Engineer: The target is a lytic transglycosylase domain-containing protein from Desulfovibrionaceae.

Target sequence: MNTIRQVCMALIVLLAAASPARAQSTVDLVNLFDGPCERYGVPKPLALAIAGHESGGRPWAMNIAGRPVLHASKEEALAVARAALAAGLSFDIGLMQINAQWLRRYRLPLELVFEPRGNVQVGVWILAQAIKRYGLTWEAVATYHTPLERNPERGRAYAAAVLARLGSKAPAMMSSSSSSPRQTVSPAASPMVVKRREVASNEK

Starting minibinder sequence: MSEELKKELKEIIKAIKEKIEKVKDPEKKEMLEIMLDFMEEYYGSEEGKKAYEDHPEKLKEDVKHVRESVDAFD

Analyst: All structures and binding effects here are computed predictions, not experimental measurements.

Engineer: What does E27L do in the binder's second helix?

Analyst: It is predicted to impair binding severely. Binder E27 rests against target W125, and with leucine there the model cannot place the binder reliably. Leucine might seem a natural partner for tryptophan, but this position may need a polar tip on its side chain. The starting design remains our reference, the best so far.

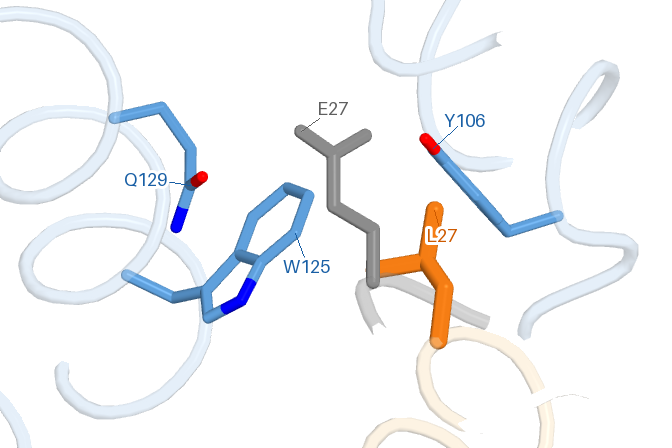
E27L beside target Y106, W125 and Q129, with the old side chain in gray, the new one in orange and target residues in blue. Only one of the repeated predictions is pictured each time, with dashes for its possible hydrogen bonds; only those that persist from model to model count as bonds in the text.

Engineer: What about I34Q, further along that helix?

Analyst: This mutant is also predicted to impair binding severely, so the reference stays. Binder I34 lies against target Q121 and W125, whereas the glutamine version has no dependable bound structure. A likely reason is that an amide is costly to bury where a branched hydrocarbon fits.

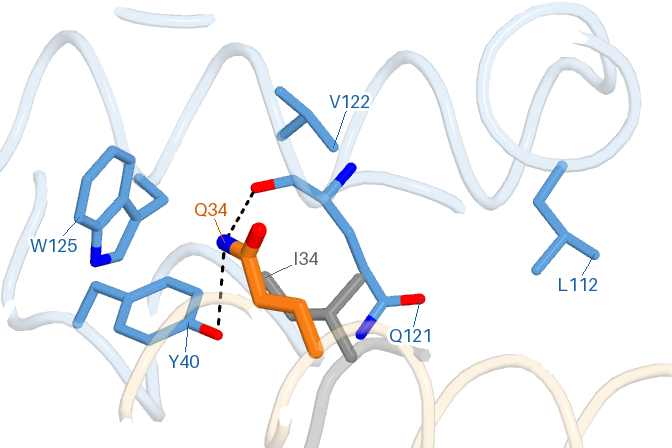
I34Q among target Y40, L112, Q121, V122 and W125.

Engineer: How does D62Y fare in the fourth helix?

Analyst: It is predicted to improve binding. Binder D62 holds a negative charge close to target E111. Tyrosine still touches E111 and also reaches target P109, so it probably trades repulsion for useful packing. The gain comes despite binder M35 losing its packing against target L112, and binder S69 against target R107. The D62Y mutant becomes the reference.

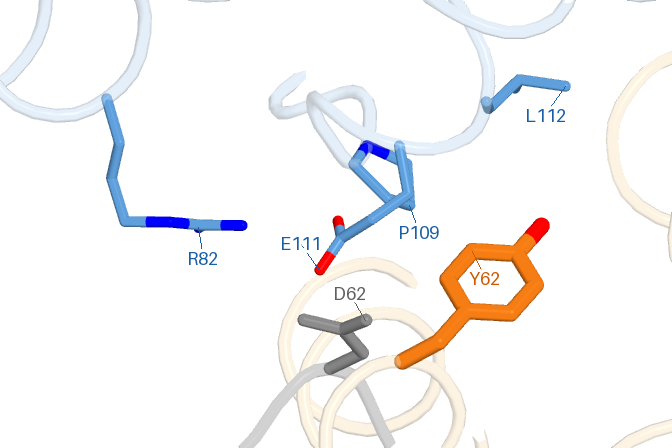
D62Y with target R82, P109, E111 and L112.

Engineer: And H65F, one turn along?

Analyst: The prediction is that it greatly impairs binding. Binder H65 touches target E111 and hydrogen bonds to it, while phenylalanine contacts target P109 instead. Binder S69 also shifts its packing from target P109 to R107. The larger, rigid ring may sit awkwardly against this target loop, though the contacts alone do not settle the cause. The reference keeps histidine.

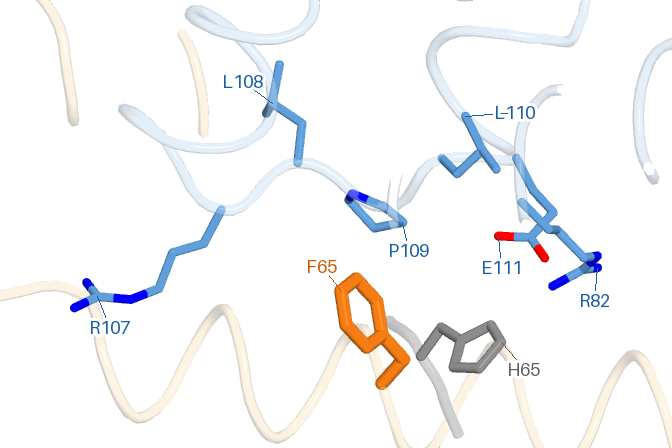
H65F near target R82 and the stretch from R107 to E111.

Engineer: What happens with E27Y+H65N?

Analyst: Together they are predicted to impair binding sharply, and neither is kept. In the reference, binder E27 hydrogen bonds to target Y106. Tyrosine loses that bond and lies against target Y106 and W125, while binder E30 switches its hydrogen bond from target W125 to Y40. Binder N65 preserves histidine's contacts with target E111. That casts suspicion on the tyrosine, but the pair does not separate the two effects.

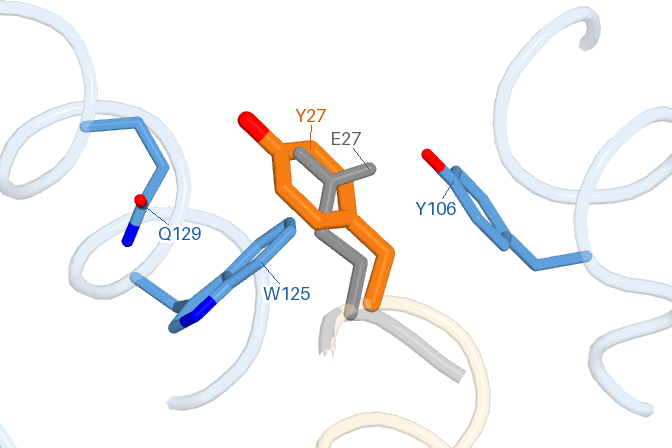
E27Y beside target Y106, W125 and Q129, with the old binder overlaid on the new pose.

Engineer: What does E30M do in the second helix?

Analyst: It is predicted to impair binding heavily. Binder E30 lies against target W125, hydrogen bonds to it and forms a salt bridge with target K132. With methionine, no trustworthy arrangement of the complex emerges. Its sulfur is a poor hydrogen bond acceptor, so the loss may reflect the need for a partner for the tryptophan's ring NH. The reference is unchanged.

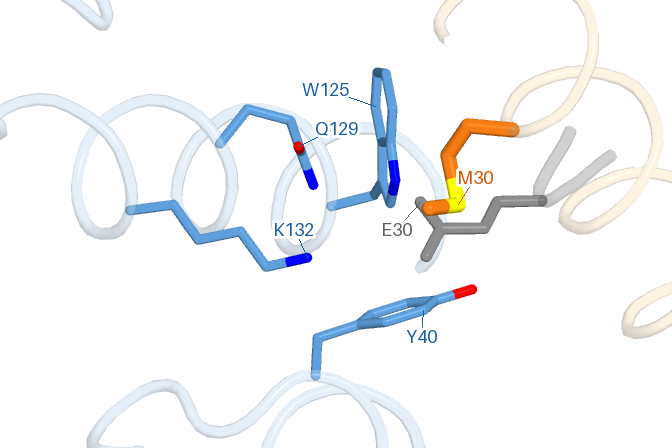
E30M with target Y40, W125, Q129 and K132.

Engineer: How about E30D+E41Y, both on that helix?

Analyst: This pair is predicted to improve binding greatly, and both substitutions enter the reference. Binder D30 keeps the packing and hydrogen bond with target W125 but gives up the salt bridge to target K132. At binder position 41, a salt bridge to target R117 gives way to a glancing touch from tyrosine. Binder I34 shifts from target V122 and W125 toward L112, and binder F38 loses contact with target E115.

These contacts do not readily explain so large a gain, and neither substitution can take the credit alone. They do suggest that both salt bridges are dispensable.

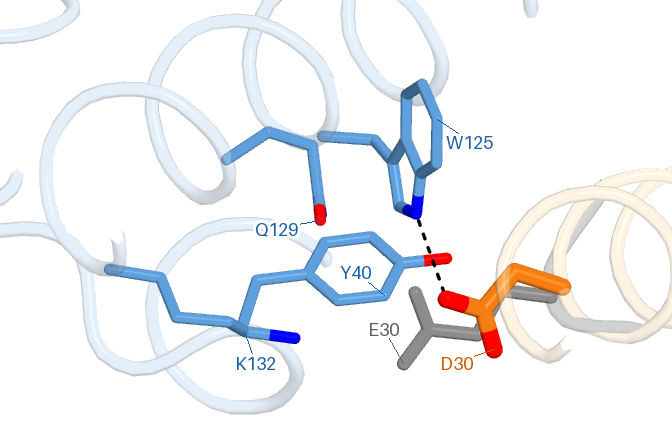
E30D with target Y40, W125, Q129 and K132.

Engineer: F38E puts a charge in place of a ring on the same helix. What follows?

Analyst: It is predicted to improve binding. Binder F38 sits against target L112, R117 and G118. Glutamate preserves that packing and adds a salt bridge to R117 and a hydrogen bond to target Q121. Elsewhere, binder I34 and M35 regain target V122 and L112, respectively, and binder Y52 hydrogen bonds to target E115, although salt bridges from binder E27 and E33 to target R105 and R39 disappear.

This partly polar patch may suit a slimmer side chain than phenylalanine, with the new polar bonds a possible bonus. F38E joins the reference.

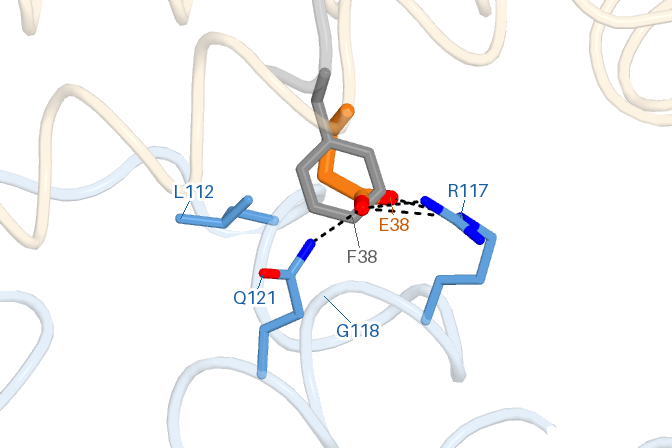
F38E against target L112, R117, G118 and Q121.

Engineer: What about A72G, near the end of the fourth helix?

Analyst: Predicted binding is about the same. The methyl group of binder A72 touches target R107, and glycine only grazes it, so this contact seems to contribute little. The reference keeps alanine.

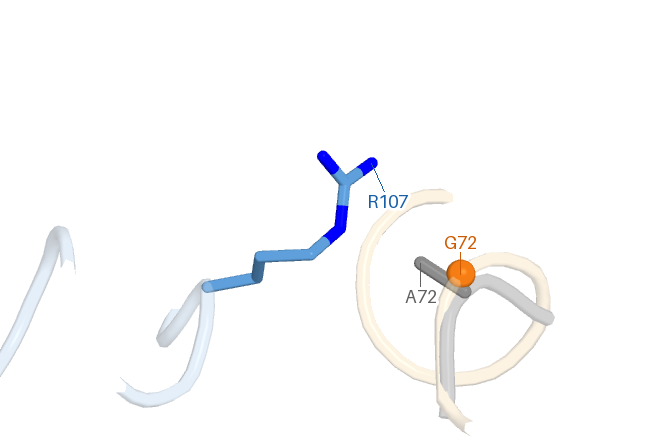
A72G beside target R107.

Engineer: And Y42F in the second helix?

Analyst: It makes no appreciable difference to predicted binding. In the reference, binder Y42 only brushes target E115, and phenylalanine has no persistent contact with the target. The hydroxyl appears to do little here, and the substitution is not carried forward.

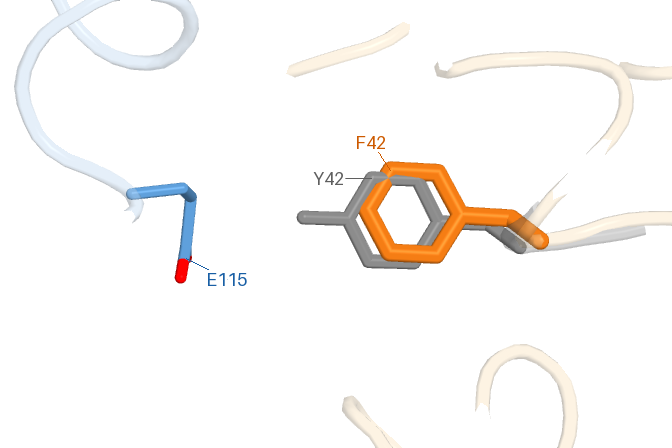
Y42F near target E115.

Engineer: What comes of D37E+H65L, on the second and fourth helices?

Analyst: Binding is predicted to stay roughly level, so the reference stands. Either acid at binder position 37 forms a salt bridge with target R39. Binder L65 exchanges histidine's hydrogen bond and packing with target E111 for contact with target P109, and binder E38 loses touch with target G118.

Phenylalanine makes the same exchange at position 65 and fares much worse. Ring shape may therefore matter more than the lost bond, although the reference differs and D37E could be compensating.

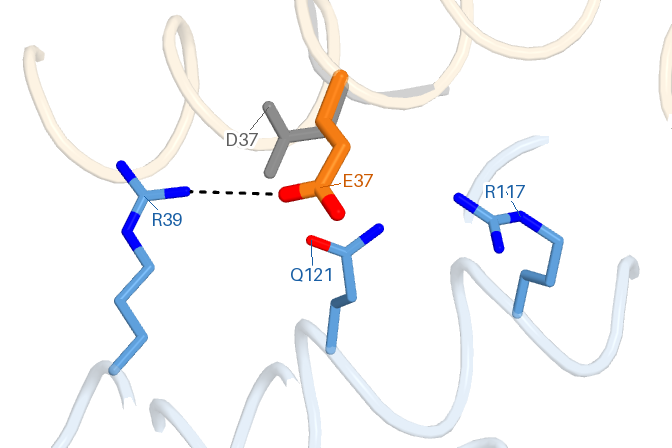
D37E with target R39, R117 and Q121.

Engineer: How does M31F+E38L do in the second helix?

Analyst: The model predicts essentially unchanged binding. Binder M31 nestles against target Y106, L108 and W125, and phenylalanine keeps these while reaching target W102. Binder L38 retains glutamate's packing but loses its polar bonds to target R117 and Q121. Binder E47 and E61 gain salt bridges to target R117 and R82, while binder I34 and Y52 lose packing against target L112 and E115. Gains may offset losses, or both substitutions may be neutral. Neither is adopted.

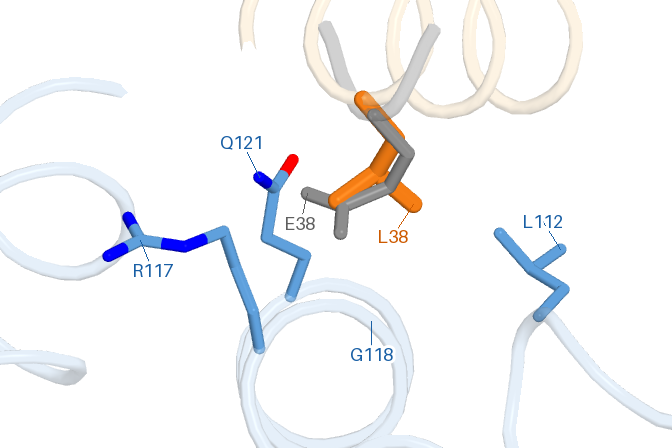
E38L against target L112, R117, G118 and Q121.

Engineer: What about the adjacent pair D37E+E38N?

Analyst: Again, predicted binding hardly moves. Binder E37 keeps the salt bridge to target R39 and adds a hydrogen bond to target Q121. Binder N38 still touches target L112 and R117 and bonds to Q121, but lacks the salt bridge and the contact with target G118. Binder M35 also loses target L112. A charge at binder position 38 seems optional, at least in this pairing. The reference stays.

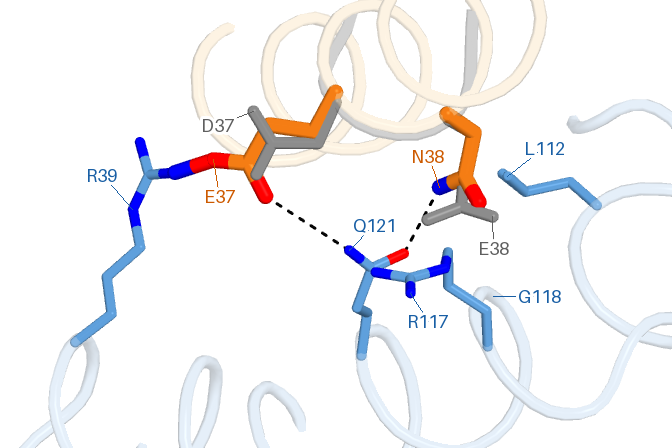
D37E+E38N with target R39, L112, R117, G118 and Q121.

Engineer: What does E27K+Y52F do, across the second and third helices?

Analyst: It is predicted to leave binding much as it is, and is not retained. Binder K27 loses glutamate's hydrogen bond to target Y106 but still lies along target Y106 and W125. Binder F52 keeps touching target E115 without tyrosine's hydrogen bond. Neither bond looks essential. Set beside leucine and tyrosine, lysine suggests that position 27 prefers a flexible chain with a charged end of either sign.

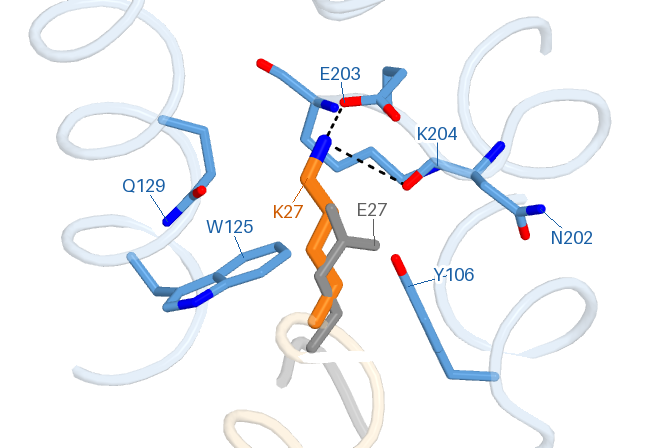
E27K with target residues including Y106, W125 and Q129.

Engineer: And F73Y, in the binder's terminal loop?

Analyst: No real change in binding is predicted. Both rings rest against target Y106. Tyrosine adds a hydrogen bond to that residue's backbone, while binder K28 loses its contact with the same residue. The new bond may simply replace one with water. The reference keeps phenylalanine.

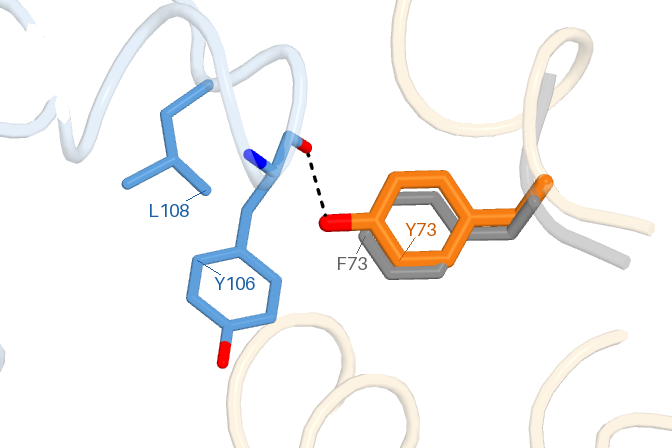
F73Y beside target Y106 and L108.

Engineer: Which design is best overall?

Analyst: It is the mutant carrying E30D+F38E+E41Y+D62Y. Together these substitutions are predicted to improve binding greatly over the start, and the interface is modelled with confidence.

Its sequence: MSEELKKELKEIIKAIKEKIEKVKDPEKKDMLEIMLDEMEYYYGSEEGKKAYEDHPEKLKEYVKHVRESVDAFD

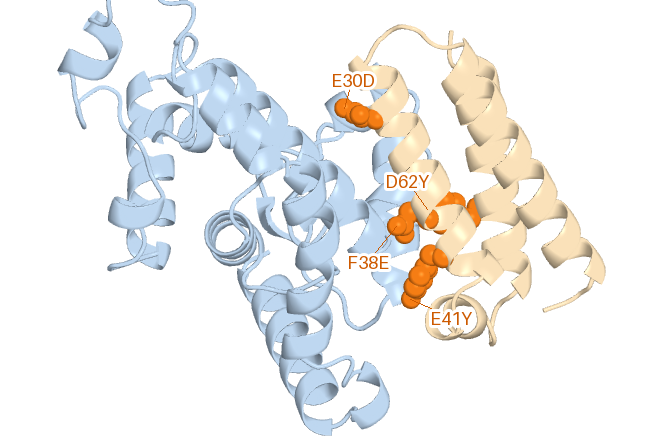
The whole final complex, with the target in pale blue, the binder in pale orange and the side chains that differ from the start as orange spheres.

Engineer: What does this target want from a binder?

Analyst: The predictions favor a hydrophobic center on the second helix, where binder M31, I34 and M35 cover target Y106, L108, P109, L112, V122 and W125. Beside it, they favor a flexible charged residue at binder position 27 and a hydrogen bond acceptor at 30 facing target W125. Further along, an acid at binder position 37 meets target R39, and a nonaromatic side chain at 38 fits against target L112 and R117. Glutamate has the clearest support there, while binder D30 and Y41 are supported only as a pair.

On the fourth helix, they favor an uncharged residue such as tyrosine at binder position 62, with H65 alongside it at target E111. They argue against an acid at 62, a polar replacement such as glutamine at 34, leucine and possibly tyrosine at 27, methionine at 30 and phenylalanine at 65. An extra hydrogen bond or salt bridge does not reliably improve predicted binding, so the fit of each side chain to its surroundings appears to be the better guide.